Engineer: How does a nanobody grip a surface where arginines and acidic side chains lie among greasy patches? That is the problem at this site on a recombinase domain-containing protein from Hyphomicrobiales.

The target sequence is: MTKKVVSYARAARKTGEGSVVEQIERGKAFAAARGWALVGCFTDAENNDALFKARPGIRSLCAYMDREPVDIVLCDAPSNVSDNGTHVARFLNELGGREIELWSAAMTERVTPHNLPHIDNGTDQAQATRVHFPENDYGIRPAGYGYKLSSANDAAGRRIVGYRVVHPEQAEVIRRIFRQYAAGRSARDIASTLNAEGIEGPDGRPWCEEAIAGNRARGTGILNNTLYVGMRQNADGEFDGYVPALRIVSDELWHRVRQQQANVRRRYSRSW

The starting nanobody is: EVQLVESGGGLVQAGGSLRLSCVASGIKKFSFESAWYRQPPGNERDWVATIIGDYTAYADSVKGRFTVSRDNAKNTLYLQMNSLEPEDTATYYCWDFKRNIWGQGTLVTVSS

This is the structural model for those sequences.
């Protein structure tokens, strides 16, 4: 009988772990290589929910397993199930009680209590949540233009540090900047128009060419910020998570601006 | 010095497949955003595909036929091209967004 498999993917806090999209694609390839039938795919965003069973993807997965036959839950790495190793161990036991196996594409094997890797981020839950609260004097890193900080809390009522949501009014300004640049307007002209309308720029300052066009090497400026298509980078310019809830600019609009920025040279025809 | 070098081009019959490679030297890795462009004979350079971290996007004319990928261990950007059509004939270039540098290009010719 063909094994019936559901996959689970979640954006993790650690850099270097695959995106949700990458986890899904690896899971598809993993199941296909084994002749397994992938009958469902459940995901969670990098989110503010501290309760494992309250996650929308986990809730949907559990509901599916309650009404449909499932032989295997497939993850990429066990840490993609949860950053808390106790959660993963308990979930593994629950699956075992249903005669459902947990498999890991990254480990290329079935996960058991004996081979489950250490998952904790180096601290217990109480210490990890203390790190999540902002300090007084609020040297808070800015949310970034287009976003605002959320007041979301974990299950213990502690604030989740660094949680962002889209700022609707600023997001519309960003889309306008992208549209106008894609239409051939200069960053200087766009900044002048925004200022004439009384629209404040980042940090409440007037708009300027540099705020829009920025510096490619440093990743500064509205036009260069990959978070607007949901792709987060760390300070070293490396992938730091895909966050689809933070997308502001459509793929089409993004690439139209990129075409303008590539500055594809119009040269006279060359006979060489 | 920083260079991007494309390879894997050549002559292929319509319906065939090719895989292009772009190897970066003089840098540790491609920037977070990298892309493939192509320049058909006598025409301007057109966007083909982009990779941003793990996210990929494609021009409508190549969706479902082309796949962009990146191997950071080999410092290589790939373009898998399937079901090639004569309209795909072009010099293909890779592009590193952050550094705004291009490769020299590799010619793909698709015969009918």
């Amino acid at each position: 009988m063909t094994k019936k498999v559901v996959s689970y993917a979640r954006a993790a806090r650690k850099t270097g772990e695959g995106s949700v999209v990458e986890q899904i694609e690896r899971g598809k390839a993993f199941a296909a290589a084994r002749g397994w039938a992938l009958v469902g795919c459940f995901t969670d965003a990098e989110n503010n929910d501290a309760l494992f069973k309250a996650r929308p993807g986990i809730r949907s997965l559990c509901a599916y397993m309650d009404r449909e036959p499932v032989d295997i839950v497939l993850c990429d790495a066990p840490s993609n199930v949860s950053d808390n190793g106790t959660h993963v161990a308990r979930f593994l036991n629950e699956l075992g009680g249903r005669e459902i196996e947990l498999w890991s594409a990254a480990m290329t094997e079935r996960v058991t209590p004996h081979n489950l890797p250490h998952i904790d981020n180096g601290t217990d839950q109480a210490q990890a949540t203390r790190v999540h609260f902002p300090e007084n004097d609020y040297g808070i890193r800015p949310a970034g233009y287009g976003y605002k900080l959320s007041s979301a809390n974990d299950a213990a009522g502690r604030r989740i540090v660094g949680y962002r949501v889209v700022h609707p009014e600023q997001a519309e300004v960003i889309r306008r900047i992208f549209r106008q640049y894609a239409a051939g307007r200069s960053a200087r002209d766009i900044a002048s128009t925004l200022n004439a309308e009384g629209i404040e720029g980042p940090d409440g300052r007037p708009w300027c060419e540099e705020a829009i066009a920025g510096n490619r090497a440093r990743g500064t400026g509205i036009l260069n910020n990959t978070l607007y298509v949901g792709m987060r980078q760390n300070a070293d310019g490396e992938f730091d998570g895909y966050v689809p809830a933070l997308r502001i600019v459509s793929d089409e609009l993004w690439h139209r601006v990129r075409q303008q920025q590539a500055n594809v040279r119009r040269r006279y025809s060359r006979s060489w | 010095e920083v260079q991007l070098v494309e390879s894997g081009g050549g002559l292929v019959q319509a319906g065939g497949s090719l895989r292009l490679s772009c190897v970066a030297s003089g840098i540790k890795k491609f920037s977070f955003e990298s892309a493939w462009y192509r320049q058909p004979p006598g025409n301007e350079r057109d966007w083909v595909a982009t990779i941003i971290g793990d996210y990929t996007a494609y021009a409508d004319s190549v969706k479902g036929r082309f796949t962009v990928s990146r191997d950071n261990a080999k410092n290589t950007l790939y373009l898998q091209m399937n079901s090639l059509e004569p309209e795909d004939t072009a010099t293909y270039y890779c592009w590193d967004f952050k550094r705004n540098i291009w490769g020299q290009g590799t010619l793909v010719t698709v015969s009918s």

Analyst: It has to cover the nonpolar surface while accommodating the charges around it. All structures and binding effects here are predicted by computation, not measured. Numbering is sequential along each chain, with no antibody scheme, so residues above 112 are always the target's. Each trial is compared with the baseline, the best design so far.

Engineer: The first trial takes E to D at position 33, in the nanobody's CDR1. What happens?

Analyst: The calculation disfavors it. E33 lies against the target's W254 and R258, hydrogen bonding to the first and forming a salt bridge with the second. Aspartate keeps the charge but is a carbon shorter, so it may not reach. The variant has no reliable pose to confirm that.

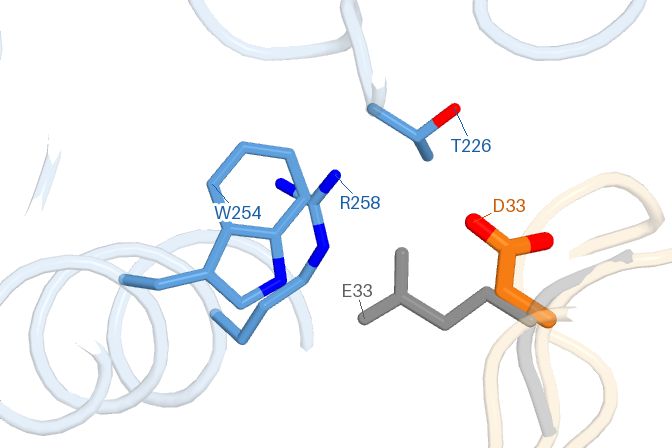
E to D at position 33 near target W254 and R258, overlaid on the baseline pose, with the old side chain gray, the new orange and the target blue. These views use one predicted model apiece and draw its polar contacts as dashes; the discussion ignores those that don't recur across predictions.

Engineer: What about K to Y at position 29 with E to W at position 33?

Analyst: That pair is disfavored. These CDR1 residues form salt bridges, K29 with E238 and E33 with R258, and neutral rings can replace neither. Lost charge pairing is a plausible cause, but the binding geometry is uncertain and the mutations cannot be separated.

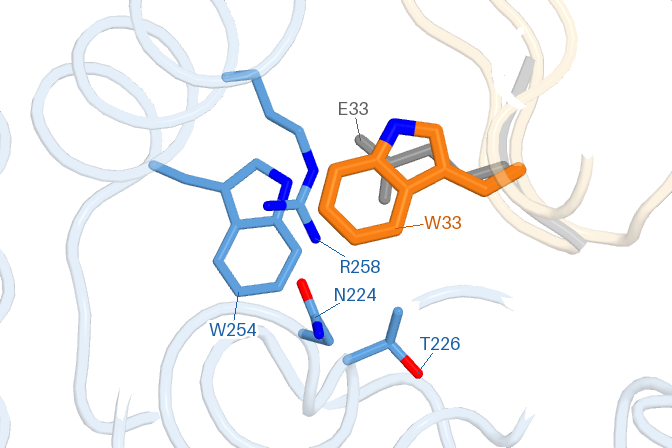
E to W at position 33 near target W254 and R258, overlaid on the baseline pose.

Engineer: And F to K at position 97, in CDR3?

Analyst: It is strongly disfavored. The F97 ring nestles against R216, N224, R258 and Q261. Lysine gets no dependable placement, but I infer that it suffers from removing a flat face and putting positive charge between arginines.

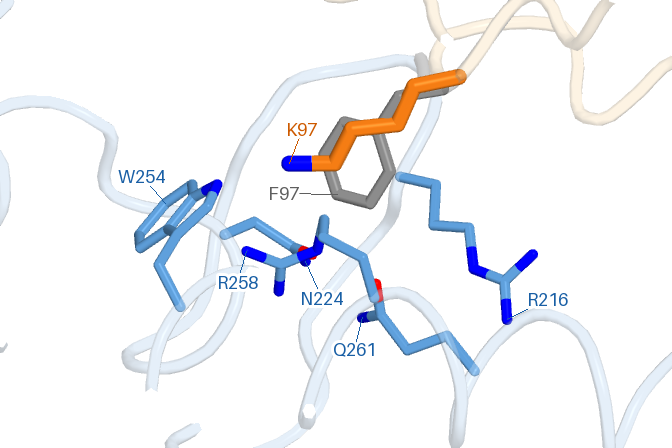
F to K at position 97, with target R216, N224, R258 and Q261.

Engineer: Suppose E to D at position 33 comes with D to S at position 54, in CDR2.

Analyst: The calculation disfavors this heavily. D54 only grazes M231 and F239, while shortening E33 again endangers its bonds to W254 and R258. Without a trustworthy pose, contacts cannot explain why this fares worse than the aspartate alone.

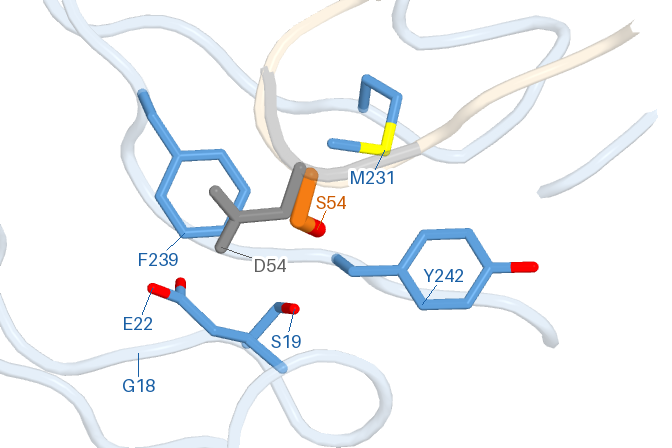
D to S at position 54 near target M231 and F239, overlaid on the baseline pose.

Engineer: How does F to M at position 97 do?

Analyst: It is disfavored, though less than lysine. Methionine avoids the charge but lacks the ring that rests against R216 and R258. That hints that hydrophobicity is not enough, although no convincing pose emerges.

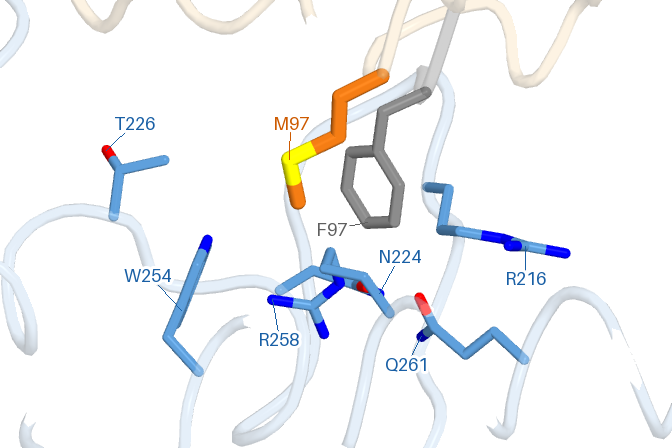
F to M at position 97, with target R216, N224, R258 and Q261.

Engineer: Next is F to L at position 32 with F to K at position 97.

Analyst: The pair is strongly disfavored, with its pose unresolved. F32, in CDR1, spans T226, M231, Q233, E238 and F239, and leucine would probably cover less. But K97 is already very costly alone, so this says little about leucine.

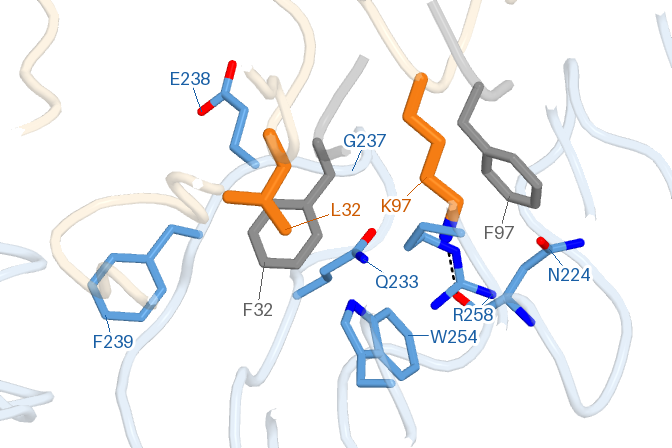
F to L at position 32 and F to K at position 97, with target Q233, F239 and R258.

Engineer: What does D to S at position 54 do by itself?

Analyst: The calculation favors it, and it becomes the baseline. Aspartate brushes M231 and F239, and serine just brushes M231. With no new bond there, the benefit may come from removing a charge beside nonpolar surface. A mutation from a losing pair can thus help alone.

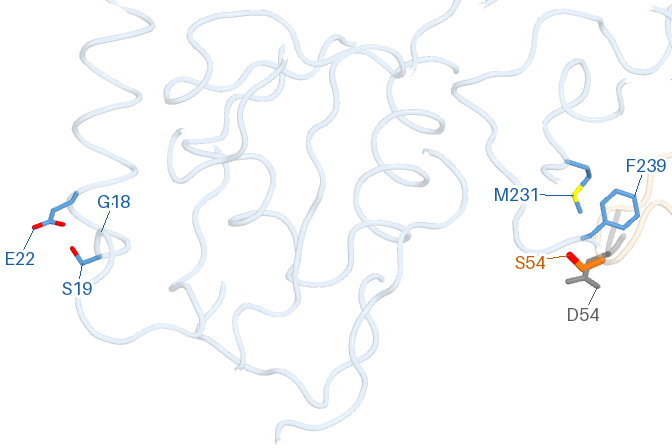
D to S at position 54, with target M231 and F239.

Engineer: Now take F to I at position 97 and K to V at position 98.

Analyst: These are disfavored by a wide margin. I97 keeps contact with R258 but loses R216 and N224. V98 still touches A217 but lacks lysine's hydrogen bond to its backbone. The nanobody shifts, and both new residues make backbone hydrogen bonds to R265, which apparently cannot offset the losses, including E33's salt bridge.

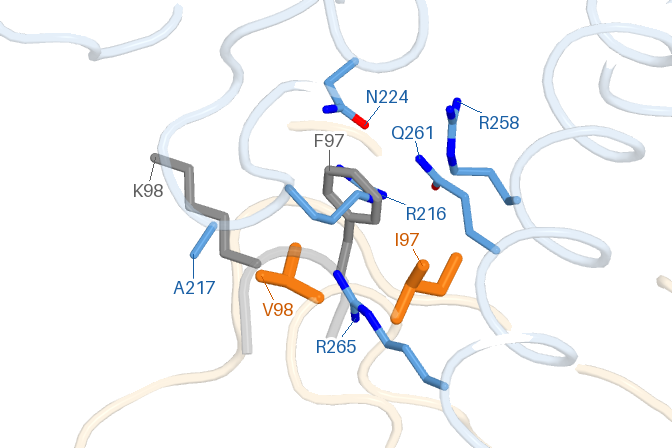
F to I at position 97 and K to V at position 98, with target R216, A217, R258 and R265.

Engineer: What about Y to R at position 55, A to T at position 57 and F to Y at position 97?

Analyst: The combination is favored, and all three enter the baseline. Y97 keeps a ring against the arginines and adds hydrogen bonds to N224, R258 and Q261. In CDR2, R55 still lies on M231 and Y242 and trades tyrosine's hydrogen bonds to R247 and D251 for a salt bridge with D251, despite R247's like charge nearby. T57 swaps alanine's contact with D251 for a hydrogen bond to H255. The pose moves too, so no single mutation can claim the gain.

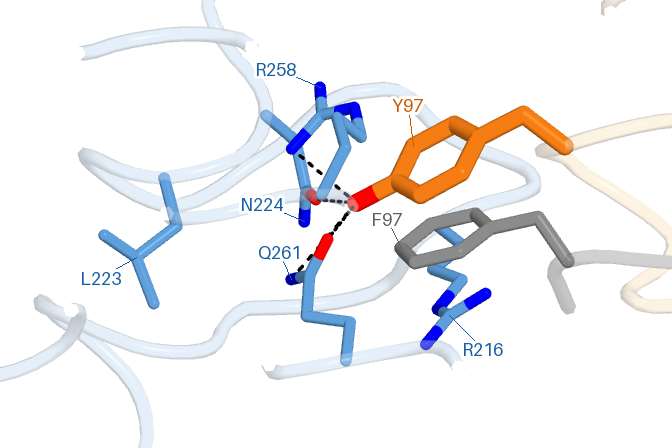
F to Y at position 97, with target R216, N224, R258 and Q261.

Engineer: And G to F at position 53 with I to Q at position 101?

Analyst: The calculation strongly disfavors them. In CDR2, F53 presses on M231 and F239, which glycine hardly reaches, while CDR3 position 101 makes no lasting contact either way. But the nanobody moves, K29 loses its salt bridge, and F32 leaves Q233 and E238. The added bulk may displace CDR1, though Q101 could contribute.

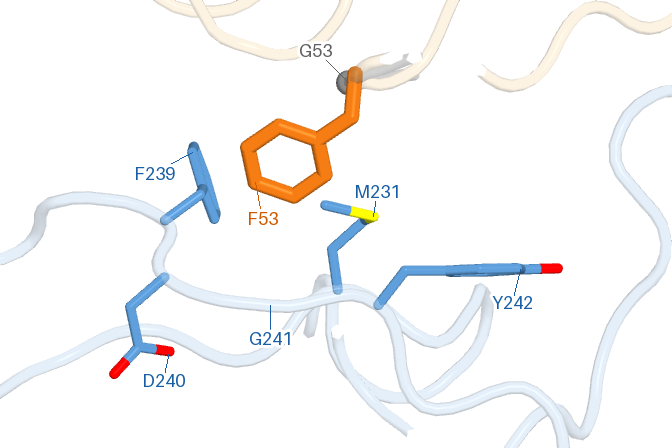
G to F at position 53 near target M231 and F239, with the old binder overlaid on the new pose.

Engineer: How about S to T at position 34 and S to Q at position 54?

Analyst: They are favored and join the baseline. Position 34, in CDR1, has no steady hold on the target before or after, and Q54 rests on F239 as serine does in the preceding baseline. Framework E44 gains contact with N263, but the contacts do not clearly explain the improvement.

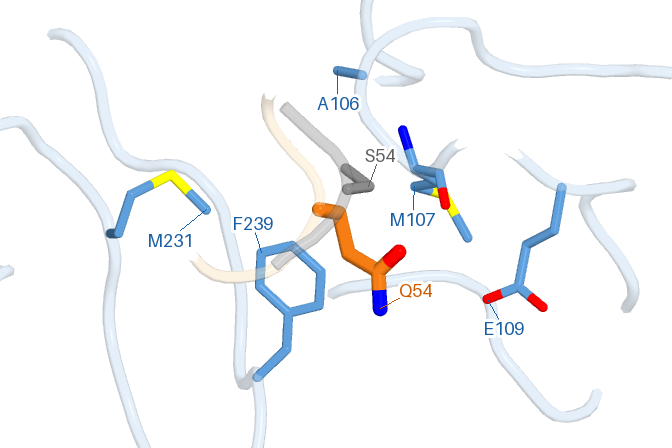
S to Q at position 54 near target M231 and F239, with the old binder overlaid on the new pose.

Engineer: Consider F to M at position 32, I to V at position 52 and Y to W at position 97.

Analyst: That set is heavily disfavored. M32 loses E238, and the smaller V52 in CDR2 keeps M231 but gives up T226 and W254. W97 touches R216, N224 and T226 without tyrosine's hydrogen bonds. The pose shifts, breaking E33's salt bridge and bringing framework R45 near the similarly charged R266. Any of the mutations could be responsible.

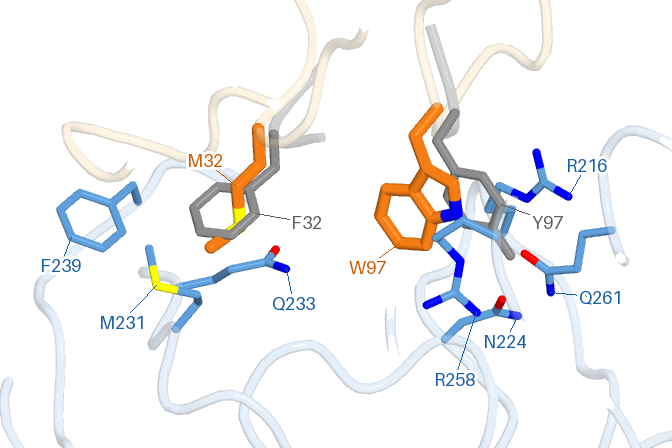
F to M at position 32 and Y to W at position 97, with target M231, F239, N224 and R258.

Engineer: What if R goes back to Y at position 55, and Y to F at position 97?

Analyst: The calculation disfavors the reversal. Y55 has a hydrogen bond to D251 in place of the salt bridge, and F97 stays among the same neighbors without tyrosine's hydrogen bonds. Since T57 remains, this suggests that R55, Y97 or both contribute.

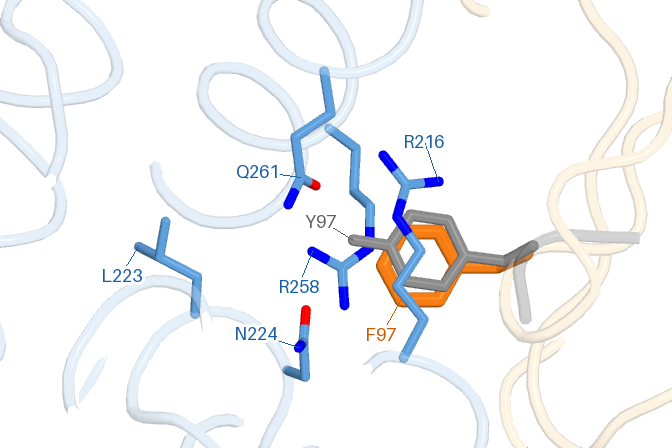
Y to F at position 97, with target N224, R258 and Q261.

Engineer: And F to H at position 32, Q to I at position 54 and R to Y at position 55?

Analyst: Together they are strongly disfavored. H32 hydrogen bonds to Q233 and keeps F239, but loses T226, M231 and E238. I54 leaves F239 for the target's T86 and M231, and Y55 again forfeits the salt bridge. The shifted framework also loses contacts with A262 and N263, so the cost may be spread widely.

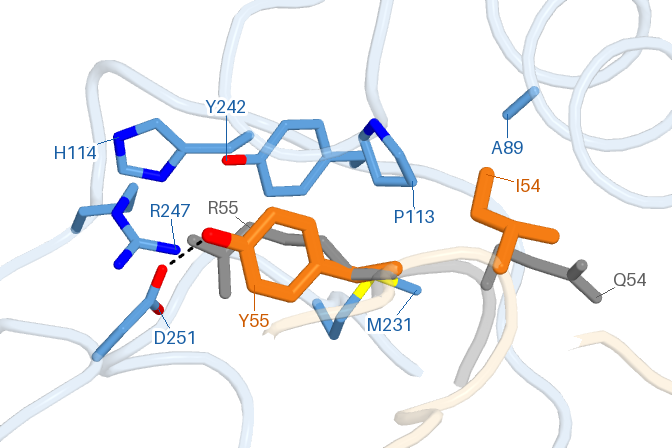
R to Y at position 55 and Q to I at position 54, with target M231, Y242 and D251 and the old binder overlaid on the new pose.

Engineer: Which design is best overall?

Analyst: The one carrying T34, Q54, R55, T57 and Y97. The calculation strongly favors it over the start and models its interface with confidence.

Its sequence is: EVQLVESGGGLVQAGGSLRLSCVASGIKKFSFETAWYRQPPGNERDWVATIIGQRTTYADSVKGRFTVSRDNAKNTLYLQMNSLEPEDTATYYCWDYKRNIWGQGTLVTVSS

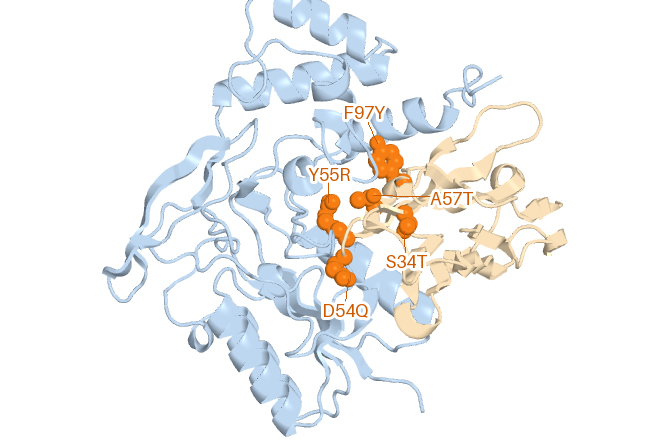
The final complex, with the target pale blue, the binder pale orange and side chains that differ from the start as orange spheres.

Engineer: So what does this target want from a binder?

Analyst: The predictions favor a ring at binder position 97 between R216 and R258, with hydrogen-bonding tyrosine in the best design. They favor full-length glutamate at 33 for W254 and R258, and a neutral polar residue at 54. With evidence only from combined mutations, they also favor F32 and I52 over the patch around M231, K29 opposite E238, R55 opposite D251 and T57 beside H255. Framework contacts from H255 to N263 complete the modelled interface.

They argue against positive or non-aromatic side chains at 97, a shortened acid at 33 and, less certainly, bulk at 53. New local contacts deserve suspicion when they come with a shifted pose that breaks existing salt bridges.